# Nanobody design against a SnoaL-like polyketide cyclase

The target is a SnoaL-like polyketide cyclase from Actinomycetota.

Target sequence: MSVEDNKRLVAHAVTEVINGGNLAAVEELYASEIAAAAREWVAPFRTAFPDVRMETVALVGEGDTVVGHFRCSGTHTGPWMGRPGTGRAFRDVPEVYWFTVRGGRSVDWWGLEDDDDRRRQLRAGGAPA

Starting nanobody, numbered sequentially rather than by an antibody scheme: EVQLQESGGGLVQAGGSLRLSCAASGRTRYLQSMGWFRQAPGKEREFVAEILLILGRTYYADSVKGRFTISRDNAKNTVYLQMNSLKPEDTAVYYCAAGDSGAGVYAYWGQGTQVTVSS

Predicted structure:
Amino acid sequence: MSVEDNKRLVAHAVTEVINGGNLAAVEELYASEIAAAAREWVAPFRTAFPDVRMETVALVGEGDTVVGHFRCSGTHTGPWMGRPGTGRAFRDVPEVYWFTVRGGRSVDWWGLEDDDDRRRQLRAGGAPA
Amino acid sequence: EVQLQESGGGLVQAGGSLRLSCAASGRTRYLQSMGWFRQAPGKEREFVAEILLILGRTYYADSVKGRFTISRDNAKNTVYLQMNSLKPEDTAVYYCAAGDSGAGVYAYWGQGTQVTVSS
């Protein structure tokens, strides 16, 4: 698979699974060995923030690796930190994820998110200084 | 795919200490967070403490700050909750929880361990 094919796969997964909530597409976009982990990565997030929008800022590829820089936004309407939805929103929280792509499927990932930024924004009525 | 096993609960007098442990097994490669929740009878489950596994950041509920400490043992995928200066209002079932993101959401839950603080 070309680097550009791998980048398209990652972009498609963001659109269908994360933004679209099409968890059935995990079976097509992820290797069978990690499909459950992929669903368990996404599903609770979408339960807390059903309107999640993950925007792709950049995708960089080399060999089997795709690295994505994303901005994530959503509204707290479901359970988060054990608390019911408040209606507060977060916007443009940066995330970086590394994906390994083989045979047209994601076979592994690793990443970081600016968790402090999201928590700060969601605490708007009690946000840290 | 991830199993969480709590241990360390029990009966303790007010002012005492307990240390809870939670061991994660199975497909732990993608875990980004582990933490503790508690539920007293007739109340909703509430957040207690969380540690983010990659960078080690910790978060606490206001009711336990300064008394409880969450920590981890990277070699074993195990987190600990050291509970000091225990109060009767800390009596609850304590649940370990874990997630594949640091976003404060959790896909995996333990069965719980009872902590009872007598006056």

Every structure and binding effect here is a computed prediction, and none has been measured.

## 1. A103N

What's the binding verdict on the nanobody's A103N mutation? Unfavorable: predicted binding is weaker.

In CDR3, A103 rests against target F45 and R118, and its backbone hydrogen-bonds to target W80. Asparagine keeps F45 and W80 but loses R118. The pose shifts, and neighboring binder G104 loses its backbone hydrogen bond with target M81. A larger, polar side chain seems to fit poorly here, so the starting design remains the baseline.

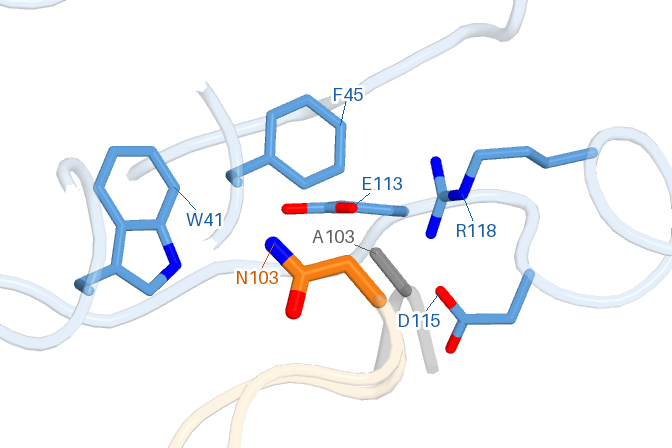
A103N near target F45, D115 and R118, with the old side chain gray, the new one orange and target residues blue. Dashes in these pictures mark polar contacts in a single prediction; only those that persist from model to model count as bonds in the text.

## 2. R57K and A103G

Is the R57K/A103G mutant an improvement or a regression in binding? A predicted improvement, and it becomes the baseline.

In CDR2, lysine preserves arginine's salt bridge with target D116. Glycine at 103 gives up target F45 and R118, but its backbone now hydrogen-bonds to target D115 as well as W80. Binder G102 also gains a backbone bond to target E113. Removing the side chain may let the loop settle closer, though neither mutation can take sole credit.

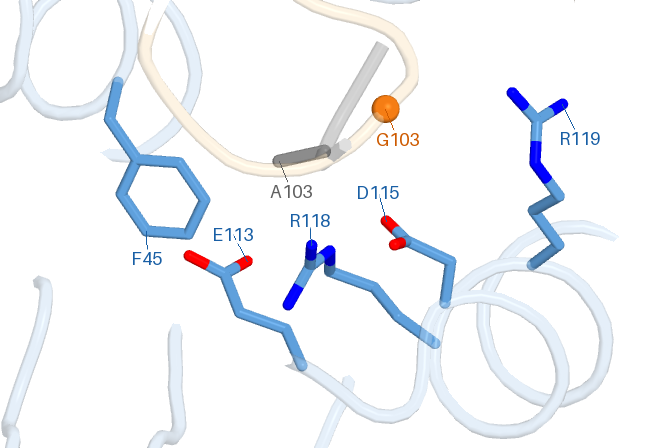
A103G beside target F45, E113, D115 and R118.

## 3. Y30A and I54V

Briefly, what do Y30A and I54V do to binding? They have no real predicted effect, and the baseline stays.

Y30, in CDR1, lies against target A37 and W109 and hydrogen-bonds to target D108, whereas alanine only grazes W109. In CDR2, valine keeps isoleucine's contact with target L112 but loses W110. Binder R27 picks up D108 through a salt bridge and leans on W109, which may offset the missing ring.

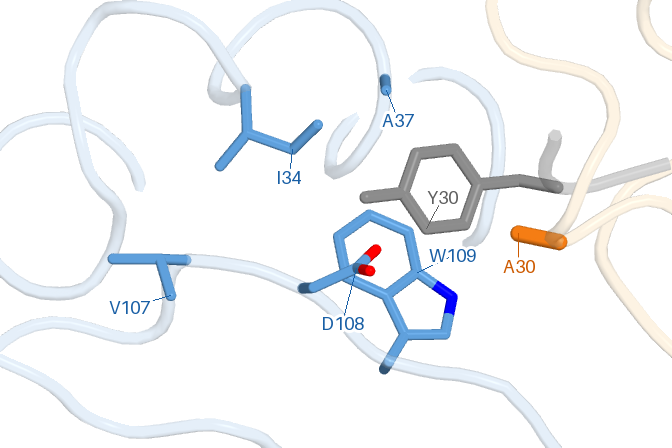
Y30A near target A37, D108 and W109.

## 4. Y30E and L55A

Is binding preserved with Y30E and L55A? No, it is predicted to fall sharply, and both are dropped.

No reliable arrangement of the complex emerges, so we can reason only from the old contacts. Glutamate would bring a negative charge to where Y30 bonds with acidic target D108. Alanine would shorten CDR2's L55, which touches target L112. Either could contribute.

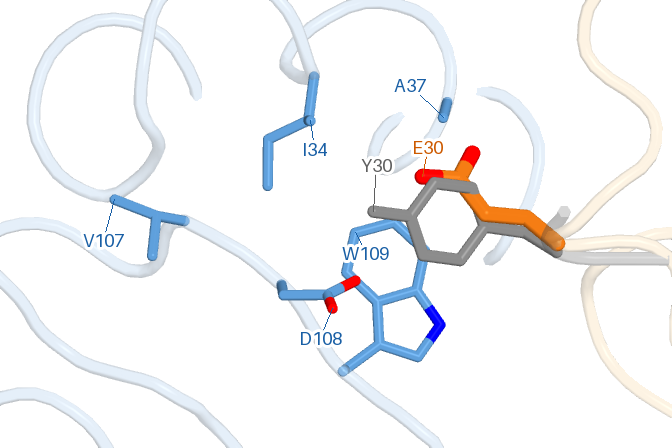
Y30E laid onto the earlier design's pose, near target A37, D108 and W109.

## 5. R29P

If R29P went into the binder, would the complex be more or less stable? Much less stable, by prediction, so arginine stays.

R29, in CDR1, forms a salt bridge with target D108. Proline removes the charge and restricts the loop's backbone. The mutant's placement on the target is uncertain, leaving open which effect matters more.

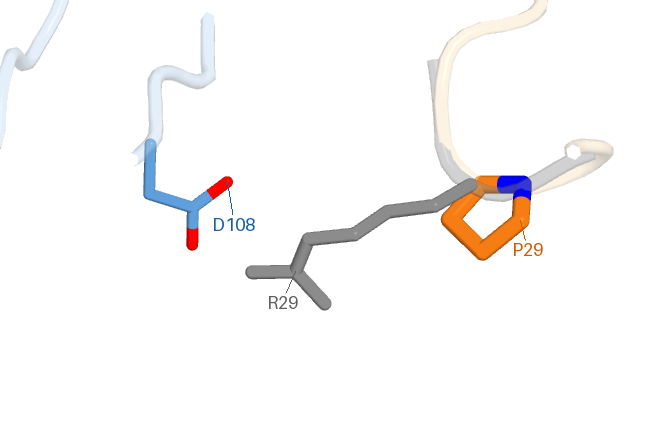
R29P laid onto the earlier design's pose, beside target D108.

## 6. G104F

Which bin does G104F belong in: stronger binder, weaker binder or no change? A far weaker predicted binder, and it is set aside.

G104, in CDR3, makes a backbone-to-backbone hydrogen bond with target M81. With phenylalanine, no dependable binding mode is found. Glycine permits close approach and unusual backbone angles, and this loop may need one or both.

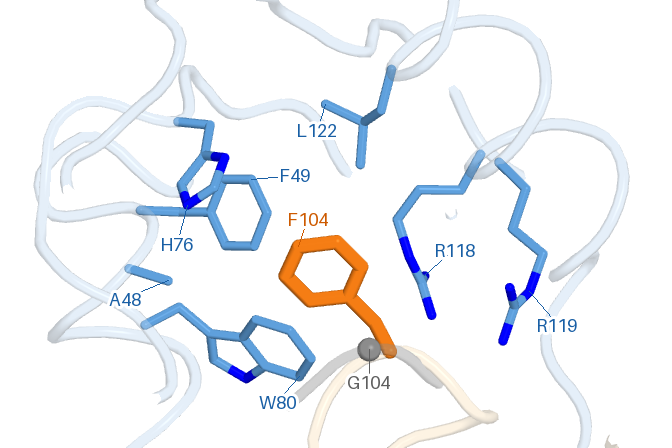
G104F among target F49, W80, R118 and L122.

## 7. G103R and G104Y

What's the verdict on G103R with G104Y? Very unfavorable: binding is expected to be much weaker, and the glycines stay.

These CDR3 residues use their backbones to bond with target W80, D115 and M81. Two bulky replacements leave the complex without a trustworthy structure. Crowding is plausible, and since G104F was so costly alone, arginine need not be the main cause.

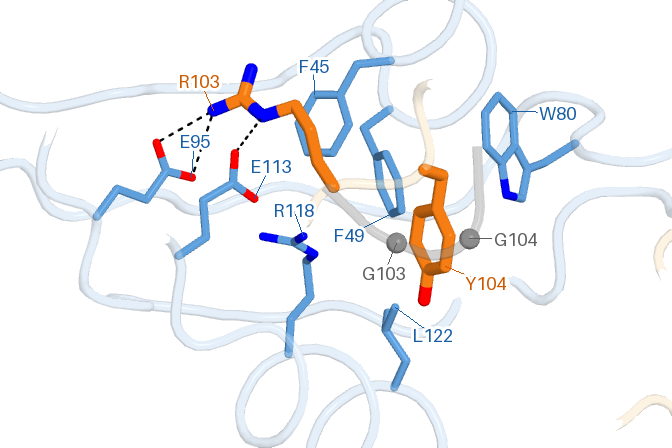
G103R and G104Y near target F45, W80, E113 and R118.

## 8. D100V

Is D100V an improvement or a regression? An improvement in modelled binding, and it joins K57 and G103 in the baseline.

D100, in CDR3, touches target E40 and W41, placing its negative charge close to that of E40. Valine keeps these contacts without the charge. It probably relieves repulsion while offering tryptophan a more hydrophobic neighbor. Binder Y59 and Y60 also gain contact with target P128 and A129, respectively.

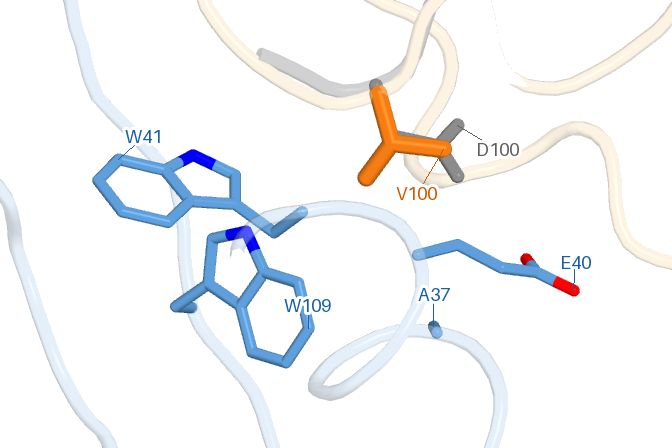
D100V beside target E40 and W41.

## 9. E50T and Y59F

Briefly, what about E50T with Y59F? Predicted binding is severely impaired, so neither is kept.

In CDR2, E50 forms a salt bridge with target R119, which threonine scarcely reaches. Phenylalanine at 59 still touches target R119 and D116, but it lacks the hydroxyl that bonded to D116 and loses target P128. Polar pairing with this target helix appears important, although the two mutations' costs cannot be separated.

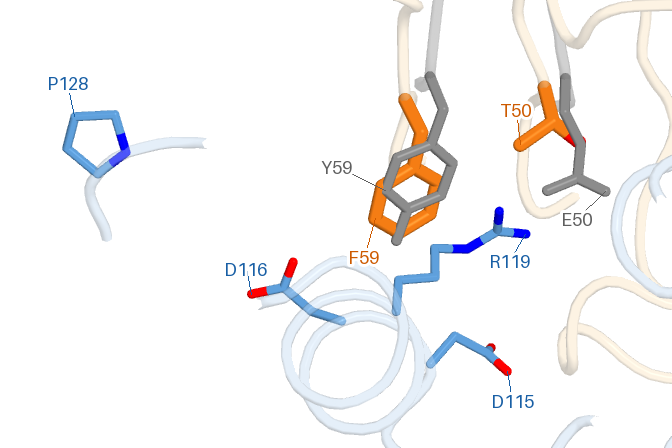
Y59F and E50T near target D116, R119 and P128.

## 10. L55R and G103R

Is binding preserved with L55R and G103R? No, the prediction is reduced binding, and the baseline holds.

Arginine at 55 loses leucine's contact with target L112 and finds no lasting partner. R103 reaches target W41, F45, E113 and R118 and bonds to W41's backbone, but gives up the bond to target D115. Binder S101 loses its own hold on W41. The new contacts may simply displace useful ones, though L55R could share the blame.

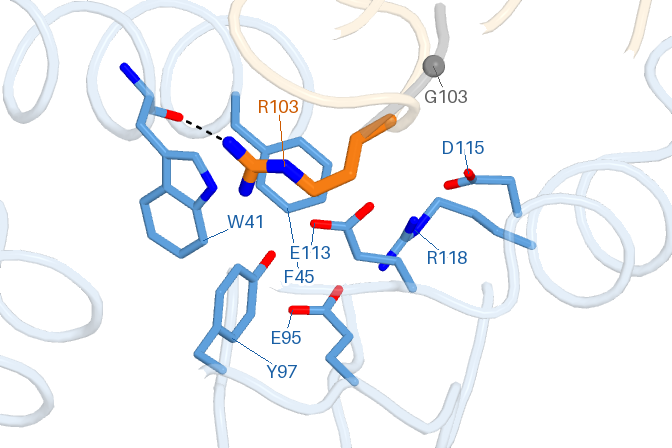
G103R among target W41, F45, E113 and R118.

## 11. G104W

Would G104W make the complex more or less stable? Far less stable in the model, so it is not adopted.

Tryptophan lies against target W80, R119 and L122, and its backbone bonds to W80 instead of M81. Binder framework residues F37 and F47 lose target G82 and M81, respectively. The ring seems to gain its contacts by disturbing how this target loop sits on the nanobody.

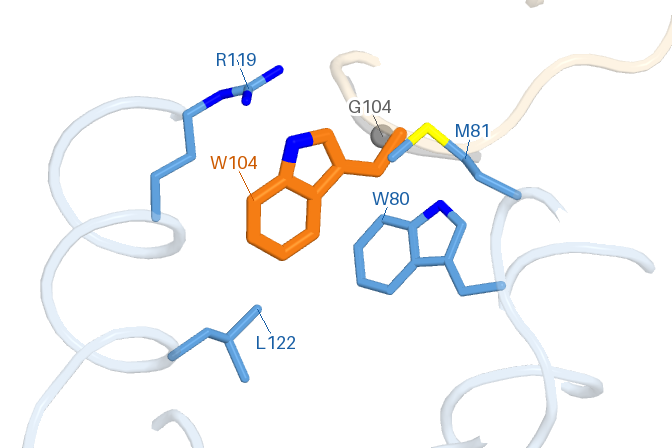
G104W beside target W80, M81, R119 and L122.

## 12. K57D and S101N

Stronger binder, weaker binder or no change: where does K57D/S101N go? No change is predicted, and the baseline stays.

Aspartate at 57 loses lysine's salt bridge with target D116 and its contact with P128. In CDR3, asparagine does what S101 did, touching target W41 and bonding to its backbone. The salt bridge may be dispensable, or new bonds may compensate, such as that from binder G102's backbone to target R119.

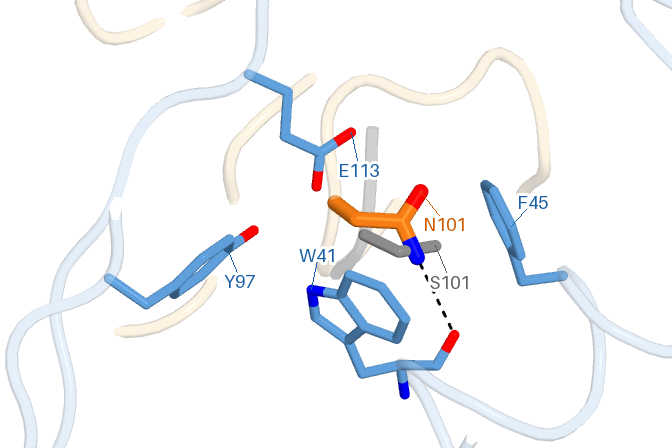
S101N near target W41, F45 and E113.

## 13. Y30E and G104A

What's the verdict on Y30E with G104A? Strongly unfavorable for predicted binding, and both are discarded.

The complex cannot be modelled with confidence. Glutamate would again put a charge near target D108, replacing a ring that touches target I34, A37 and W109. Alanine adds a methyl group where G104 bonds to target M81. Both are plausible liabilities, but neither is tested alone.

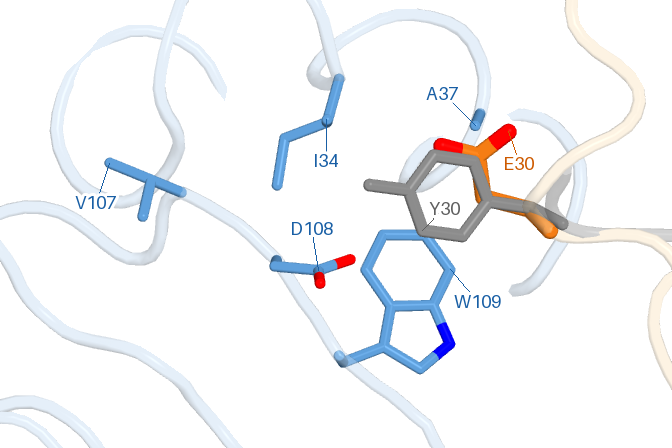
Y30E near target I34, A37, D108 and W109.

## 14. I54T and G104T

Is I54T/G104T an improvement or a regression? A large predicted regression, leaving the baseline in place.

T54 retains isoleucine's contacts with target W110 and L112. T104 loses the backbone bond with target M81 and only brushes W80 and R119, while binder F37 loses target G82. Given the other mutants at 104, that position is the likelier cause.

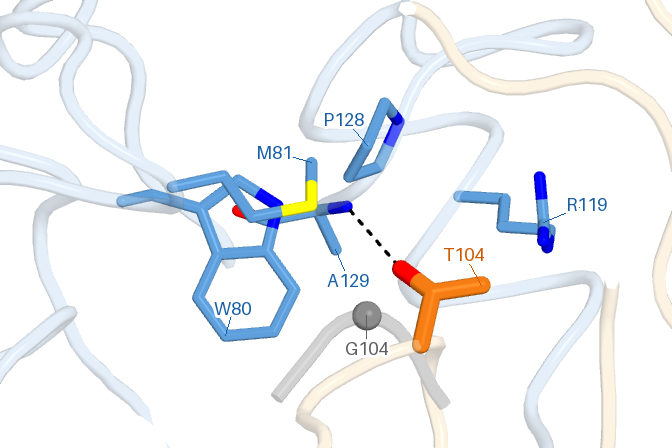
G104T near target W80, M81 and R119.

## 15. Q32R and Y108F

Briefly, how do Q32R and Y108F affect binding? Hardly at all in the prediction, and they are not carried forward.

In CDR1, Q32 hydrogen-bonds to target Y97, while arginine merely skims target W109, W110 and G111. In CDR3, phenylalanine keeps Y108's contact with target E40 but loses the hydrogen bond to it. Neither bond appears essential.

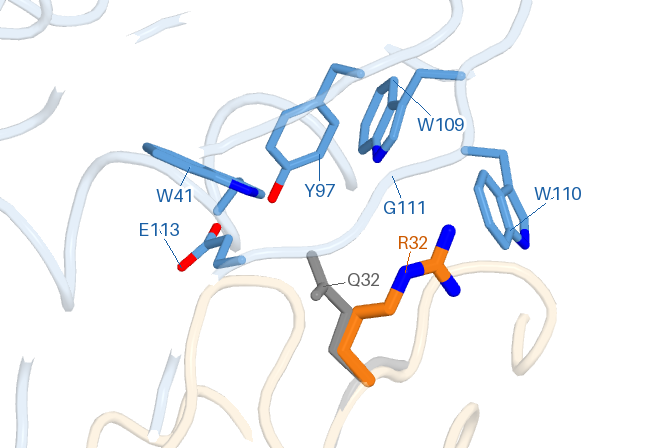
Q32R near target Y97, W109, W110 and G111.

## 16. I54Y

Is binding preserved with I54Y? Yes, it is predicted to be essentially preserved, and the baseline keeps isoleucine.

Tyrosine rests on target W110 and L112, just as isoleucine does. Together with the valine mutant, this suggests that the strand surface accepts side chains of different sizes without rewarding extra bulk.

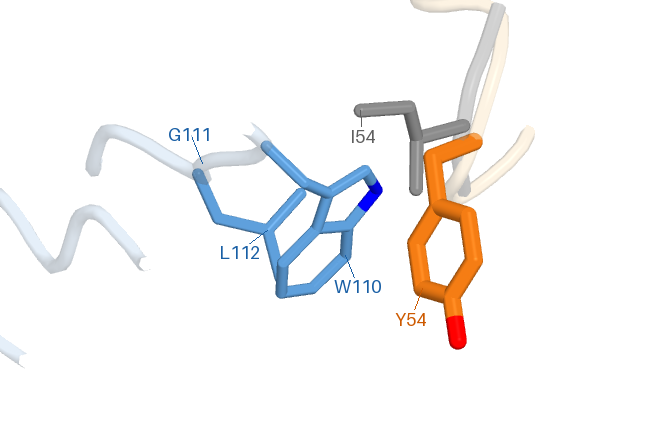
I54Y beside target W110, G111 and L112.

## 17. Y30Q

Would Y30Q make the complex more or less stable? Less stable, as computed, so tyrosine stays.

Glutamine keeps target A37, W109 and the hydrogen bond to D108, and adds a bond to W109, but it loses I34. A polar amide may suit this largely hydrophobic patch poorly. Ring loss alone is an incomplete explanation, since alanine was tolerated alongside I54V in an earlier baseline.

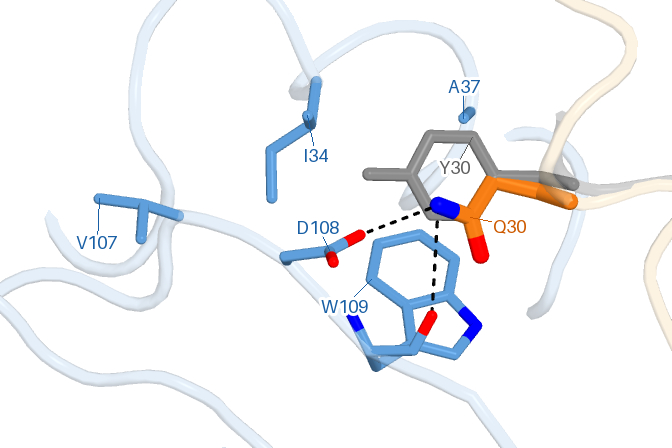
Y30Q near target I34, A37, D108 and W109.

## 18. G103N

Into which bin does G103N fall: stronger, weaker or unchanged? Weaker predicted binding, and glycine is retained.

Asparagine touches target F45 and keeps the backbone bond to W80, but loses the one to D115. Binder S101 also loses its bond to target W41's backbone. As in the first mutant, the added bulk seems to unsettle neighboring contacts.

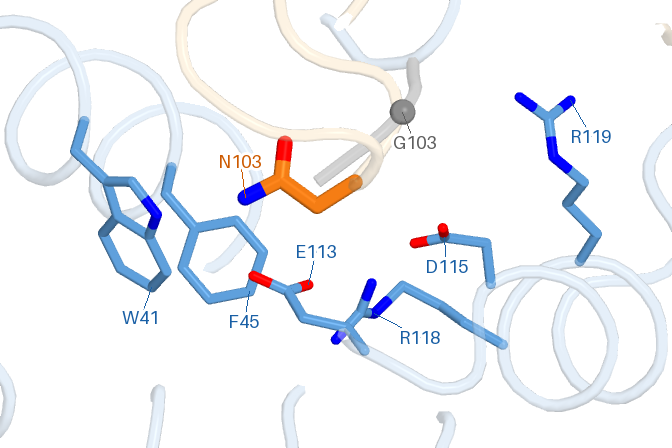
G103N among target W41, F45, D115 and R118.

## What does this target want from a binder?

The best design carries R57K, D100V and A103G. It is predicted to bind far better than the starting nanobody, with a confidently modelled interface.

Final sequence: EVQLQESGGGLVQAGGSLRLSCAASGRTRYLQSMGWFRQAPGKEREFVAEILLILGKTYYADSVKGRFTISRDNAKNTVYLQMNSLKPEDTAVYYCAAGVSGGGVYAYWGQGTQVTVSS

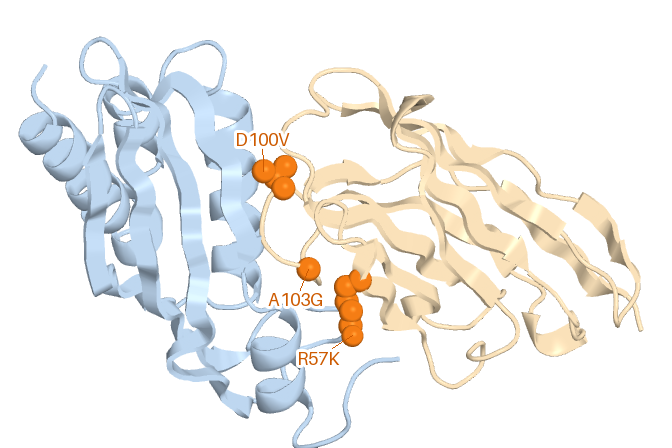
The whole final complex, with the target pale blue, the binder pale orange and side chains that differ from the start as orange spheres.

The predictions favor a compact CDR3 that bonds through its backbone: binder G102 to target E113, G103 to W80 and D115, and G104 with M81. At binder position 100, they prefer a hydrophobic valine to an acid beside target E40 and W41. Binder F37 and F47 against the target's M81 loop, and V105 against target P44 and F45, supply further hydrophobic contact, though they were never varied.

The predictions also favor keeping binder R29 opposite target D108, and the pair E50 and Y59 opposite target R119 and D116. Tyrosine suits binder position 30, and leucine at 55 was replaced only in paired mutants that fared worse. Binder positions 32, 54, 57, 101 and 108 appear more forgiving, mostly on the evidence of paired mutations.

What the predictions disfavor is proline at binder position 29, glutamine and probably glutamate at 30, large side chains at 103 and, most consistently, any tested replacement for glycine at 104.